The target is a PqqD family protein from Alteromonadaceae.

Target sequence: MPNKPNAVKLAESALVQKVSEEMVILDVNNGQYYTLNEVAADMVELVRLGSSTDEIVNAICSQYDAKESEVEADLHALLATLLDKQLVYSVD

Starting nanobody (VHH) sequence: EVQLVESGGGLVQAGGSLRLSCAASGSISFFSYKRWYRQAPGKQRELVASITSRGRTNYVDSVKGRFTISRDNAENTLYLQMNSLKPEDTAVYYCWDSGPIGPEEEYWGQGTQVTVSS

Computed backbone of the complex, before any changes:
Amino acid sequence: MPNKPNAVKLAESALVQKVSEEMVILDVNNGQYYTLNEVAADMVELVRLGSSTDEIVNAICSQYDAKESEVEADLHALLATLLDKQLVYSVD
Amino acid sequence: EVQLVESGGGLVQAGGSLRLSCAASGSISFFSYKRWYRQAPGKQRELVASITSRGRTNYVDSVKGRFTISRDNAENTLYLQMNSLKPEDTAVYYCWDSGPIGPEEEYWGQGTQVTVSS
Repeated sequence: MPNKPNAVKLAESALVQKVSEEMVILDVNNGQYYTLNEVAADMVELVRLGSSTDEIVNAICSQYDAKESEVEADLHALLATLLDKQLVYSVD
Repeated sequence: EVQLVESGGGLVQAGGSLRLSCAASGSISFFSYKRWYRQAPGKQRELVASITSRGRTNYVDSVKGRFTISRDNAENTLYLQMNSLKPEDTAVYYCWDSGPIGPEEEYWGQGTQVTVSS
């Protein structure tokens, strides 16, 4: 699997629900669920809206007043985790 | 591996101030929620302050106006400024950190002792 995809989509098995500023994802294939913190929830919401990784980085940088390189690294770490759990898949 | 190391504790007289630091090593990012907890002898560990990735803070009522949590994402460091210290603030203070997907990725420091004499 590529470690740095340019675009991903939520797997059909990943049911998401925003809870306050966080997110819960239920994997319907195995009944596991995951809580995503505030920033991760914002990133996954942008995935749901069809944003590319570059677009997500830009949006998060402006929202959190953070350095692009740090946001980029953290996004790719998050996506690597979600890919490993099969909650997203690469479309590039 | 991620490690959290607290520092800045010590003995201080009531009314004094201390600044706690928590340095993180490893791959913890600025996306994590960060918290300070404390545990007095014979008491349950309690949340003292928290700070979100967006910088929003929350405090237990007993420390509001006296303690300030802050973070330095570039240095991967969490702080707790403790002013107007009281003997009831005496405890071991722990930093706590999590990754973006919880609760599987939570980390605790070993603690730093704060002792406030009357």

Every structure and outcome here is a computed prediction about the interface, and none is a laboratory measurement.

The first design makes two edits to the nanobody, R54->L in CDR2 and P103->M in CDR3 (numbering runs sequentially along each chain). Neither old residue has identifiable partners, because the starting nanobody, our initial reference, cannot be placed reliably on the target. The modelled interaction gets weaker. Placement is still uncertain, so no contact explains why trading a charge and a rigid proline for two hydrophobic side chains hurts. Both edits are dropped.

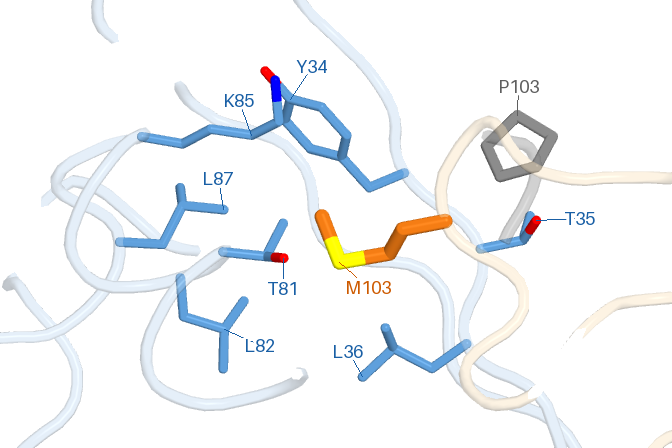
P103->M near target Y34, L36, T81 and K85, with the old binder laid onto the new pose, the old side chain in gray, the new one in orange and target residues in blue. Dashes in these pictures mark polar contacts in a single prediction; the discussion ignores those that don't recur across predictions.

Next come P100->F and G102->H, both in CDR3 and both at positions with no established contacts. Predicted affinity stays about the same. The loop now carries two aromatic rings in place of a proline and a glycine, but the nanobody still has no dependable docking position, and the starting sequence remains the reference.

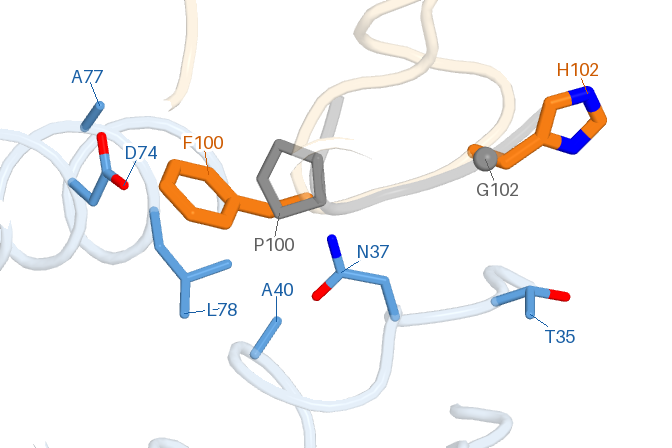
P100->F and G102->H beside target T35, N37, D74 and L78.

The third design pairs P100->E with I101->Q, again with no trustworthy picture of what the old residues touch. This pair is expected to reduce affinity, and it is discarded. The orientation remains unresolved. One possibility is that this stretch of CDR3 needs some hydrophobic surface, which an acid and an amide would take away, but the two edits cannot be judged separately.

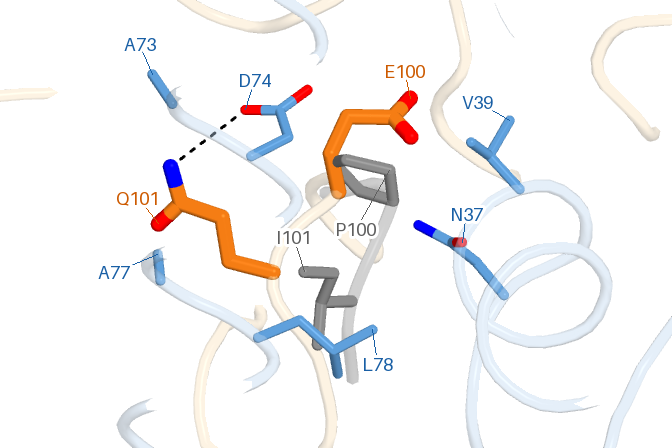
P100->E and I101->Q near target N37, V39, D74 and L78, with the old binder laid onto the new pose.

F31->M in CDR1 is then combined with G102->T in CDR3, and neither original residue has a defined partner. The modelled interaction is essentially unchanged. A flexible thioether in place of a ring, plus a branched side chain in place of glycine, still leaves the nanobody without a clear site, so neither edit is kept.

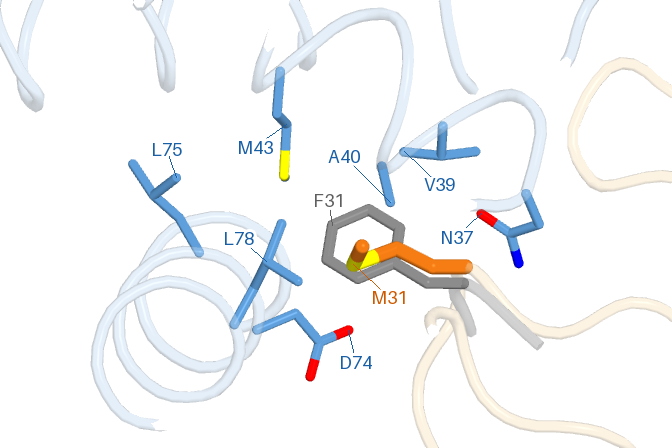
F31->M among target V39, A40, M43, D74 and L78.

Another design tries R54->S with G102->Y, removing a positive charge from CDR2 and adding a ring to CDR3 at positions whose contacts are unknown. Little change in affinity is expected. The complex is too uncertain to show whether the edits cancel or simply do nothing, and the reference stays as it is.

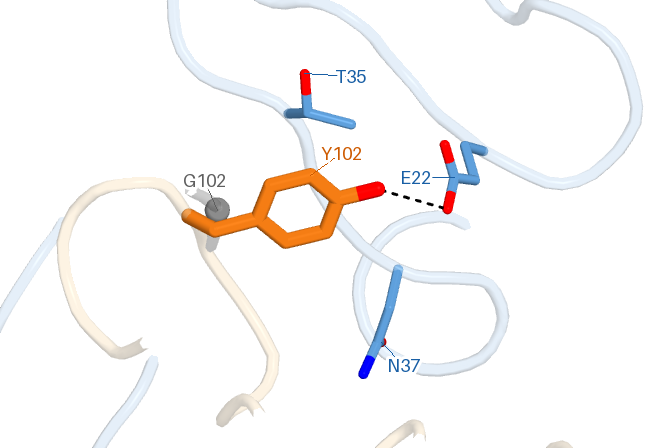
G102->Y next to target E22, T35 and N37.

The sixth design has a single edit, Y33->D in the binder's CDR1, where the tyrosine has no assignable contacts. The modelled interaction gets much stronger, and this design becomes the reference. The nanobody now adopts a well-defined pose, with its F31 among hydrophobic target residues and its CDR3 backbone hydrogen bonded to the target strand at T35.

The new residue's own contacts do not explain the gain. D33 lies near target E22, a pairing of like charges that should be unfavorable. Perhaps losing the bulky ring lets the surfaces approach, or aspartate favors a loop shape that presents its neighbors well.

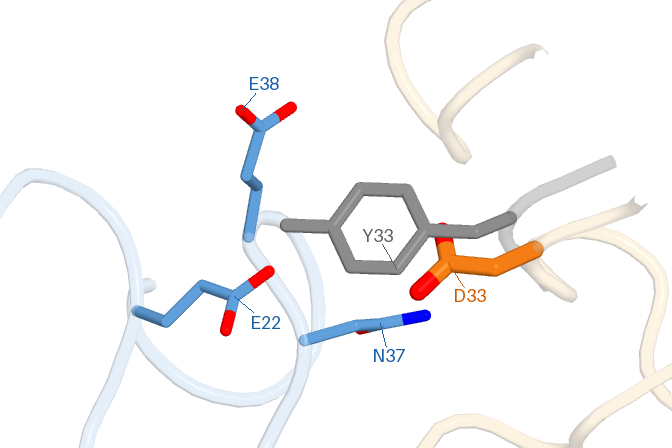
Binder Y33->D with target E22, N37 and E38.

With D33 in place, S53->L in CDR2 is tried alongside E104->P in CDR3. S53 only grazes target N37, E38 and V39, while E104 forms a salt bridge with target K85. Predicted affinity falls sharply, and the edits are rejected. The defined pose is gone. Leucine may be too large for the space around position 53, and proline both removes the charge that pairs with K85 and restricts the backbone. Either could be responsible.

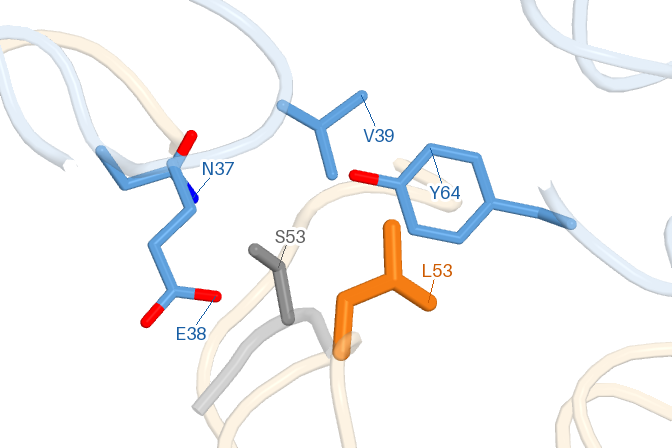
S53->L facing target N37, E38, V39 and Y64.

The next design makes F31->S and S32->G in CDR1. In the reference, F31 nestles against target V39, M43, I60, Y64, A66, V71 and D74, and its backbone hydrogen bonds to target N37 and D74. S32 just brushes N37. The modelled interaction gets weaker, so the reference is retained.

S31 keeps the backbone bonds and adds a hydrogen bond to D74, but its packing shrinks to V39 and D74. G32 remains at the fringe of N37. Binder F30 picks up target V39, Y64 and V71, apparently covering some of the vacated surface. The likely cost is the buried ring, for which a small polar side chain is a poor substitute, though extra flexibility from glycine may contribute.

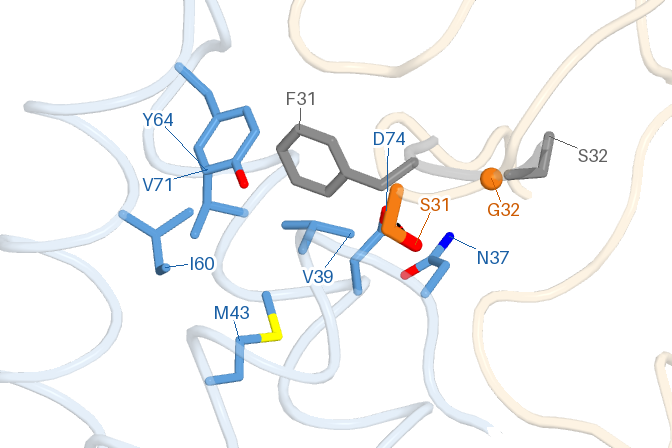
F31->S and S32->G with target N37, V39, M43, Y64 and D74.

F31->Y on its own adds just a hydroxyl to the ring that contacts target V39, M43, I60 and V71. It is expected to reduce affinity greatly and is not carried forward. The nanobody can no longer be positioned with confidence. A plausible reading is that the hydroxyl fits badly where phenylalanine sits, and that the rest of this interface cannot make up for moving the ring.

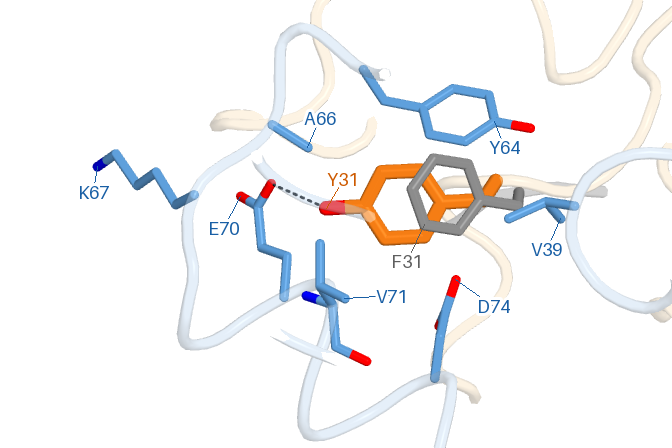
F31->Y near target V39, Y64, A66, K67 and E70.

In the tenth design, S29->L accompanies F31->H. S29 has only glancing contact with target D74, whereas F31 occupies the hydrophobic pocket around target M43, I60 and V71. The modelled interaction gets far weaker, and both edits are dropped. No reliable pose remains to inspect. Histidine is smaller and more polar than phenylalanine, so it probably suits the pocket less well, but the added leucine could also interfere.

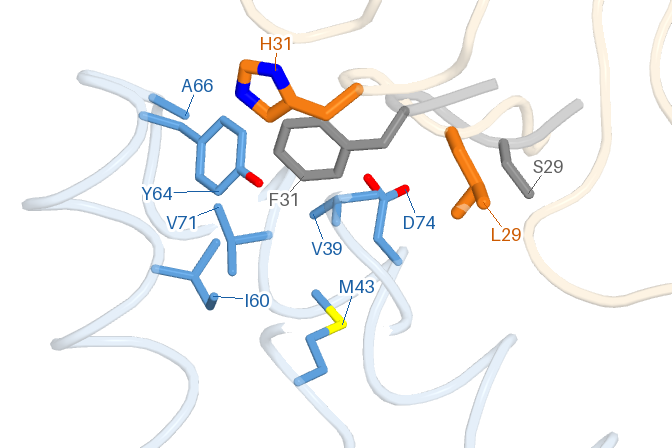
S29->L and F31->H with target V39, M43, I60, Y64 and D74.

D33->P and G102->P put a proline into each of two binder loops. D33 is the acid near target E22, and G102 makes a backbone-to-backbone hydrogen bond with target T35. A large loss of affinity is predicted, leaving the reference in place. The docking becomes uncertain again. Proline has no amide hydrogen and allows few backbone angles, so it could disrupt the pairing with T35. The design also gives up the aspartate that established the pose.

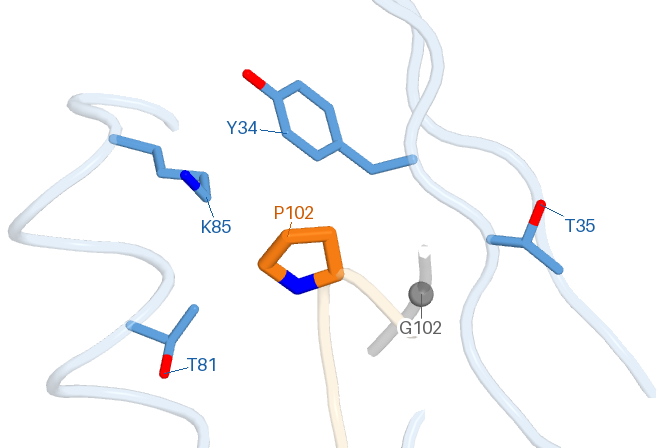
G102->P beside target Y34, T35, T81 and K85.

Two threonines follow, S29->T and D33->T, replacing the serine at the edge of target D74 and the aspartate near target E22. The modelled interaction becomes much weaker, and neither edit stays. Although the like-charge pairing is removed, the nanobody loses its settled orientation. S29->T is the milder change chemically, which suggests that aspartate at 33 offers something beyond being smaller than tyrosine, but this design does not isolate it.

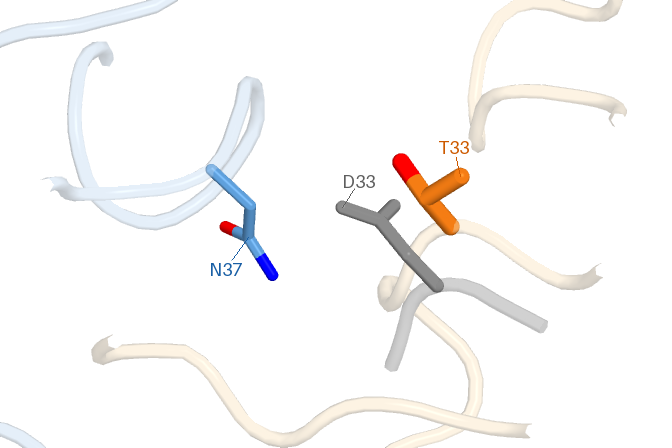
D33->T next to target N37.

The next pair is F31->I and R56->Q. F31 reaches across the pocket from target V39 to I60, Y64 and V71, and R56 in CDR2 forms a salt bridge with target E38. Together the edits are expected to reduce affinity, so they are set aside.

I31 holds the backbone bonds to target N37 and D74 and rests against V39, A40, M43 and D74, but it no longer reaches I60, Y64, A66 or V71. Binder F30 shifts from target E70 to V39, I60 and Y64, and Q56 finds no lasting partner. Shorter reach and a missing salt bridge could both matter, even though binder D33 is no longer close to target E22.

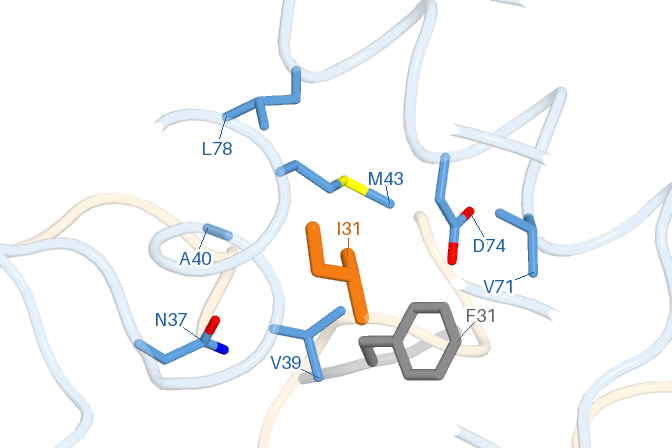
F31->I among target N37, V39, A40, M43 and D74.

F30->Y is then tried with G102->S. F30 lies against target A66 and E70 and hydrogen bonds through its backbone to D74, while G102 pairs with the backbone of target T35. The modelled interaction gets stronger, and both edits enter the reference.

Y30 preserves the old contacts and adds hydrogen bonds to target E70 and the backbone of D65. S102 maintains the pairing with T35, and binder T52 gains contact with target E38. Position 30 sits at a polar rim, where a hydroxyl can find partners without costing the ring its packing. That is an attractive explanation, although serine may also help by making CDR3 less flexible.

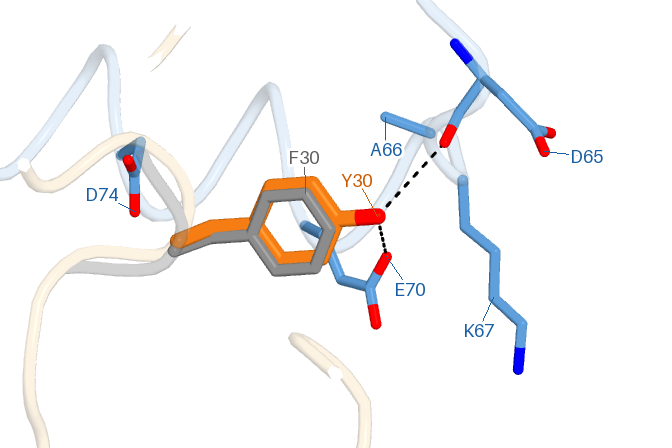
F30->Y with target D65, A66, K67, E70 and D74.

On this Y30 and S102 background, the single edit F31->Y is tested. Here the phenylalanine contacts target V39, M43, I60, Y64, V71 and D74. Predicted affinity drops steeply, and the reference keeps F31.

This time there is a pose to read. Y31 retains the backbone bonds, but its ring leaves M43, I60 and Y64 for target A66 and E70, with hydrogen bonds to E70 and the K67 backbone. Binder Y30 gains packing against D74 while losing its A66 contact and its hydrogen bond to E70. The two tyrosines seem to compete for the rim, and nothing in this design appears to repay the lost hydrophobic burial.

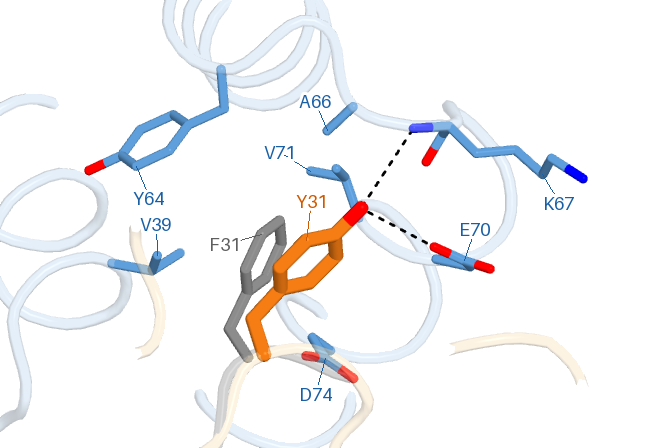
F31->Y beside target V39, A66, K67, E70 and V71.

The sixteenth design combines F31->H with G99->D. F31 is in its pocket by target M43 and I60, and G99 in CDR3 makes only marginal contact with target N37. The modelled interaction gets much weaker, so the pair is rejected. With no dependable structure, the cause is a guess. Histidine again brings polarity to a greasy site, while aspartate adds bulk and negative charge near an already acidic target surface.

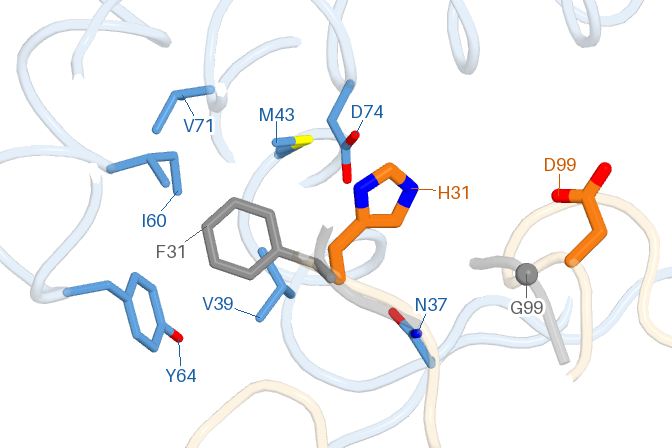
F31->H and G99->D near target N37, V39, M43 and D74, with the variant laid onto the earlier design's pose.

F31->S is next paired with R54->N. Besides the pocket-filling ring, this replaces an arginine that forms salt bridges with target E21 and D42, leans on E38 and Y64, and hydrogen bonds to Y64. The edits are expected to reduce affinity severely and are not kept. The nanobody no longer has a clear placement. It has probably lost a hydrophobic anchor and an electrostatic one at once, since asparagine has neither the reach nor the charge of arginine.

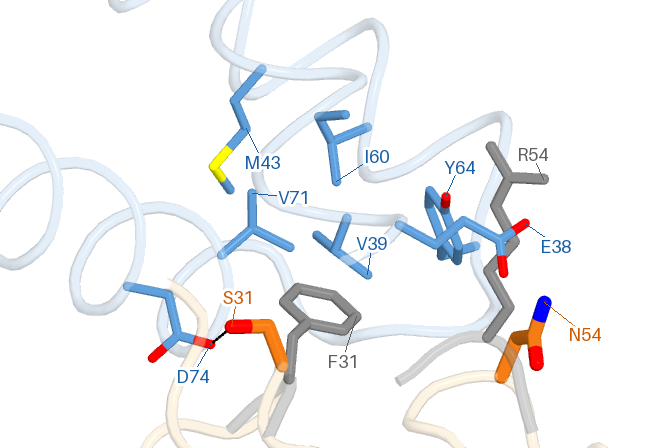
F31->S and R54->N with target E38, V39, M43, Y64 and V71.

Another design joins F31->Y to P100->L. F31 contacts target V39, M43, I60, Y64, V71 and D74, and P100 makes a backbone-to-backbone hydrogen bond with target N37. The modelled interaction gets stronger, making this the new reference.

Y31 again sits toward the rim, touching target V39, A66, E70 and V71 and hydrogen bonding to E70 and the K67 backbone. L100 keeps the bond to N37 and adds packing against target D74 and L78. Binder Y30 trades its A66 contact and E70 hydrogen bond for contacts with target A73 and D74. Elsewhere, binder E104 gains target Y34, and binder T52 loses a hydrogen bond to target E38.

F31->Y alone is strongly unfavorable on the same background, so the difference between those two designs comes from P100->L. The leucine probably supplies hydrophobic contact that supports the shifted CDR1 arrangement. Whether it would help as much as a lone edit beside F31 is untested.

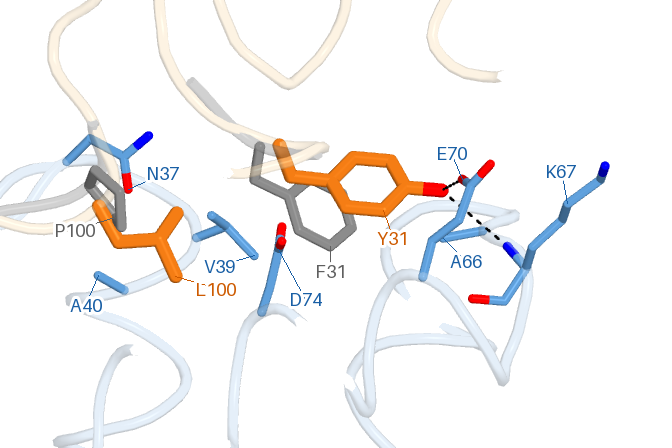
F31->Y and P100->L with target N37, V39, K67, E70 and D74.

The nineteenth design makes Y31->F and R54->A. Y31 holds the hydrogen bonds to target E70 and K67, while R54 now lies along target E38 and Y64 and forms salt bridges with E38 and D42. The modelled interaction weakens, and both edits are dropped.

F31 gives up those rim hydrogen bonds and regains target I60 and Y64, while A54 touches only Y64. Binder G99 adds a backbone hydrogen bond to target N37 and L100 reaches target A40, but Y30 loses its packing against target A73 and D74. The missing salt bridges are a likely cause, so this result does not show that tyrosine beats phenylalanine at 31.

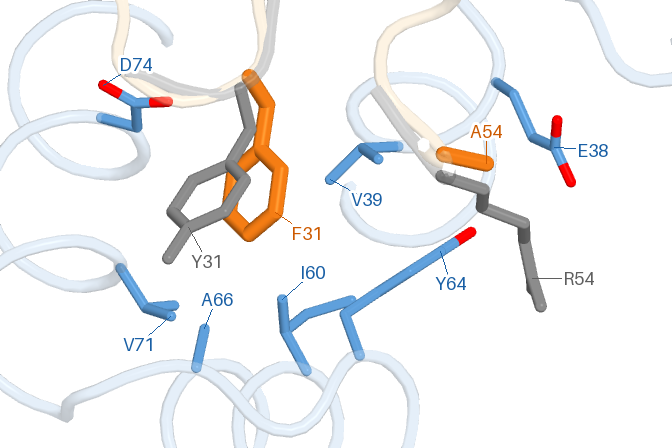
Y31->F and R54->A near target E38, V39, I60, Y64 and V71.

The best design overall is the eighteenth, which carries F30->Y, F31->Y, Y33->D, P100->L and G102->S. Its interface is confidently predicted, and its modelled interaction is far stronger than that of the starting nanobody.

Final sequence: EVQLVESGGGLVQAGGSLRLSCAASGSISYYSDKRWYRQAPGKQRELVASITSRGRTNYVDSVKGRFTISRDNAENTLYLQMNSLKPEDTAVYYCWDSGLISPEEEYWGQGTQVTVSS

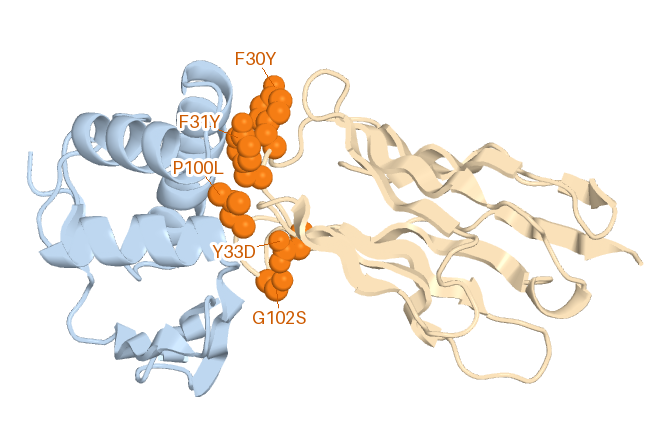
The whole final complex, with the target in pale blue, the binder in pale orange and the side chains that differ from the start as orange spheres.

For this target, the predictions favor aromatic residues at binder positions 30 and 31, covering the surface around target V39, E70 and V71 while the CDR1 backbone hydrogen bonds to N37 and D74. Phenylalanine at 31 reaches deeper into the hydrophobic pocket, and tyrosine there does well only alongside leucine at 100. Aspartate at 33 is the edit that establishes the pose, for reasons its contacts leave open.

In CDR3, the favored pattern is a backbone free to pair with target T35 and N37, a small residue at 102, and hydrophobic side chains at 100 and 101. Both of those contact target L78, and I101 also covers target Y34 and L36. Complementary charges complete the interface, with binder R54 and R56 at the acidic patch of target E38 and D42, and binder E104 at target K85.

The predictions disfavor designs that put serine, histidine or isoleucine at 31, replace D33, remove those salt bridges, add bulk at 53, or place proline at 102 or 104. These warnings come from paired edits, so they apply most firmly to the combinations tried.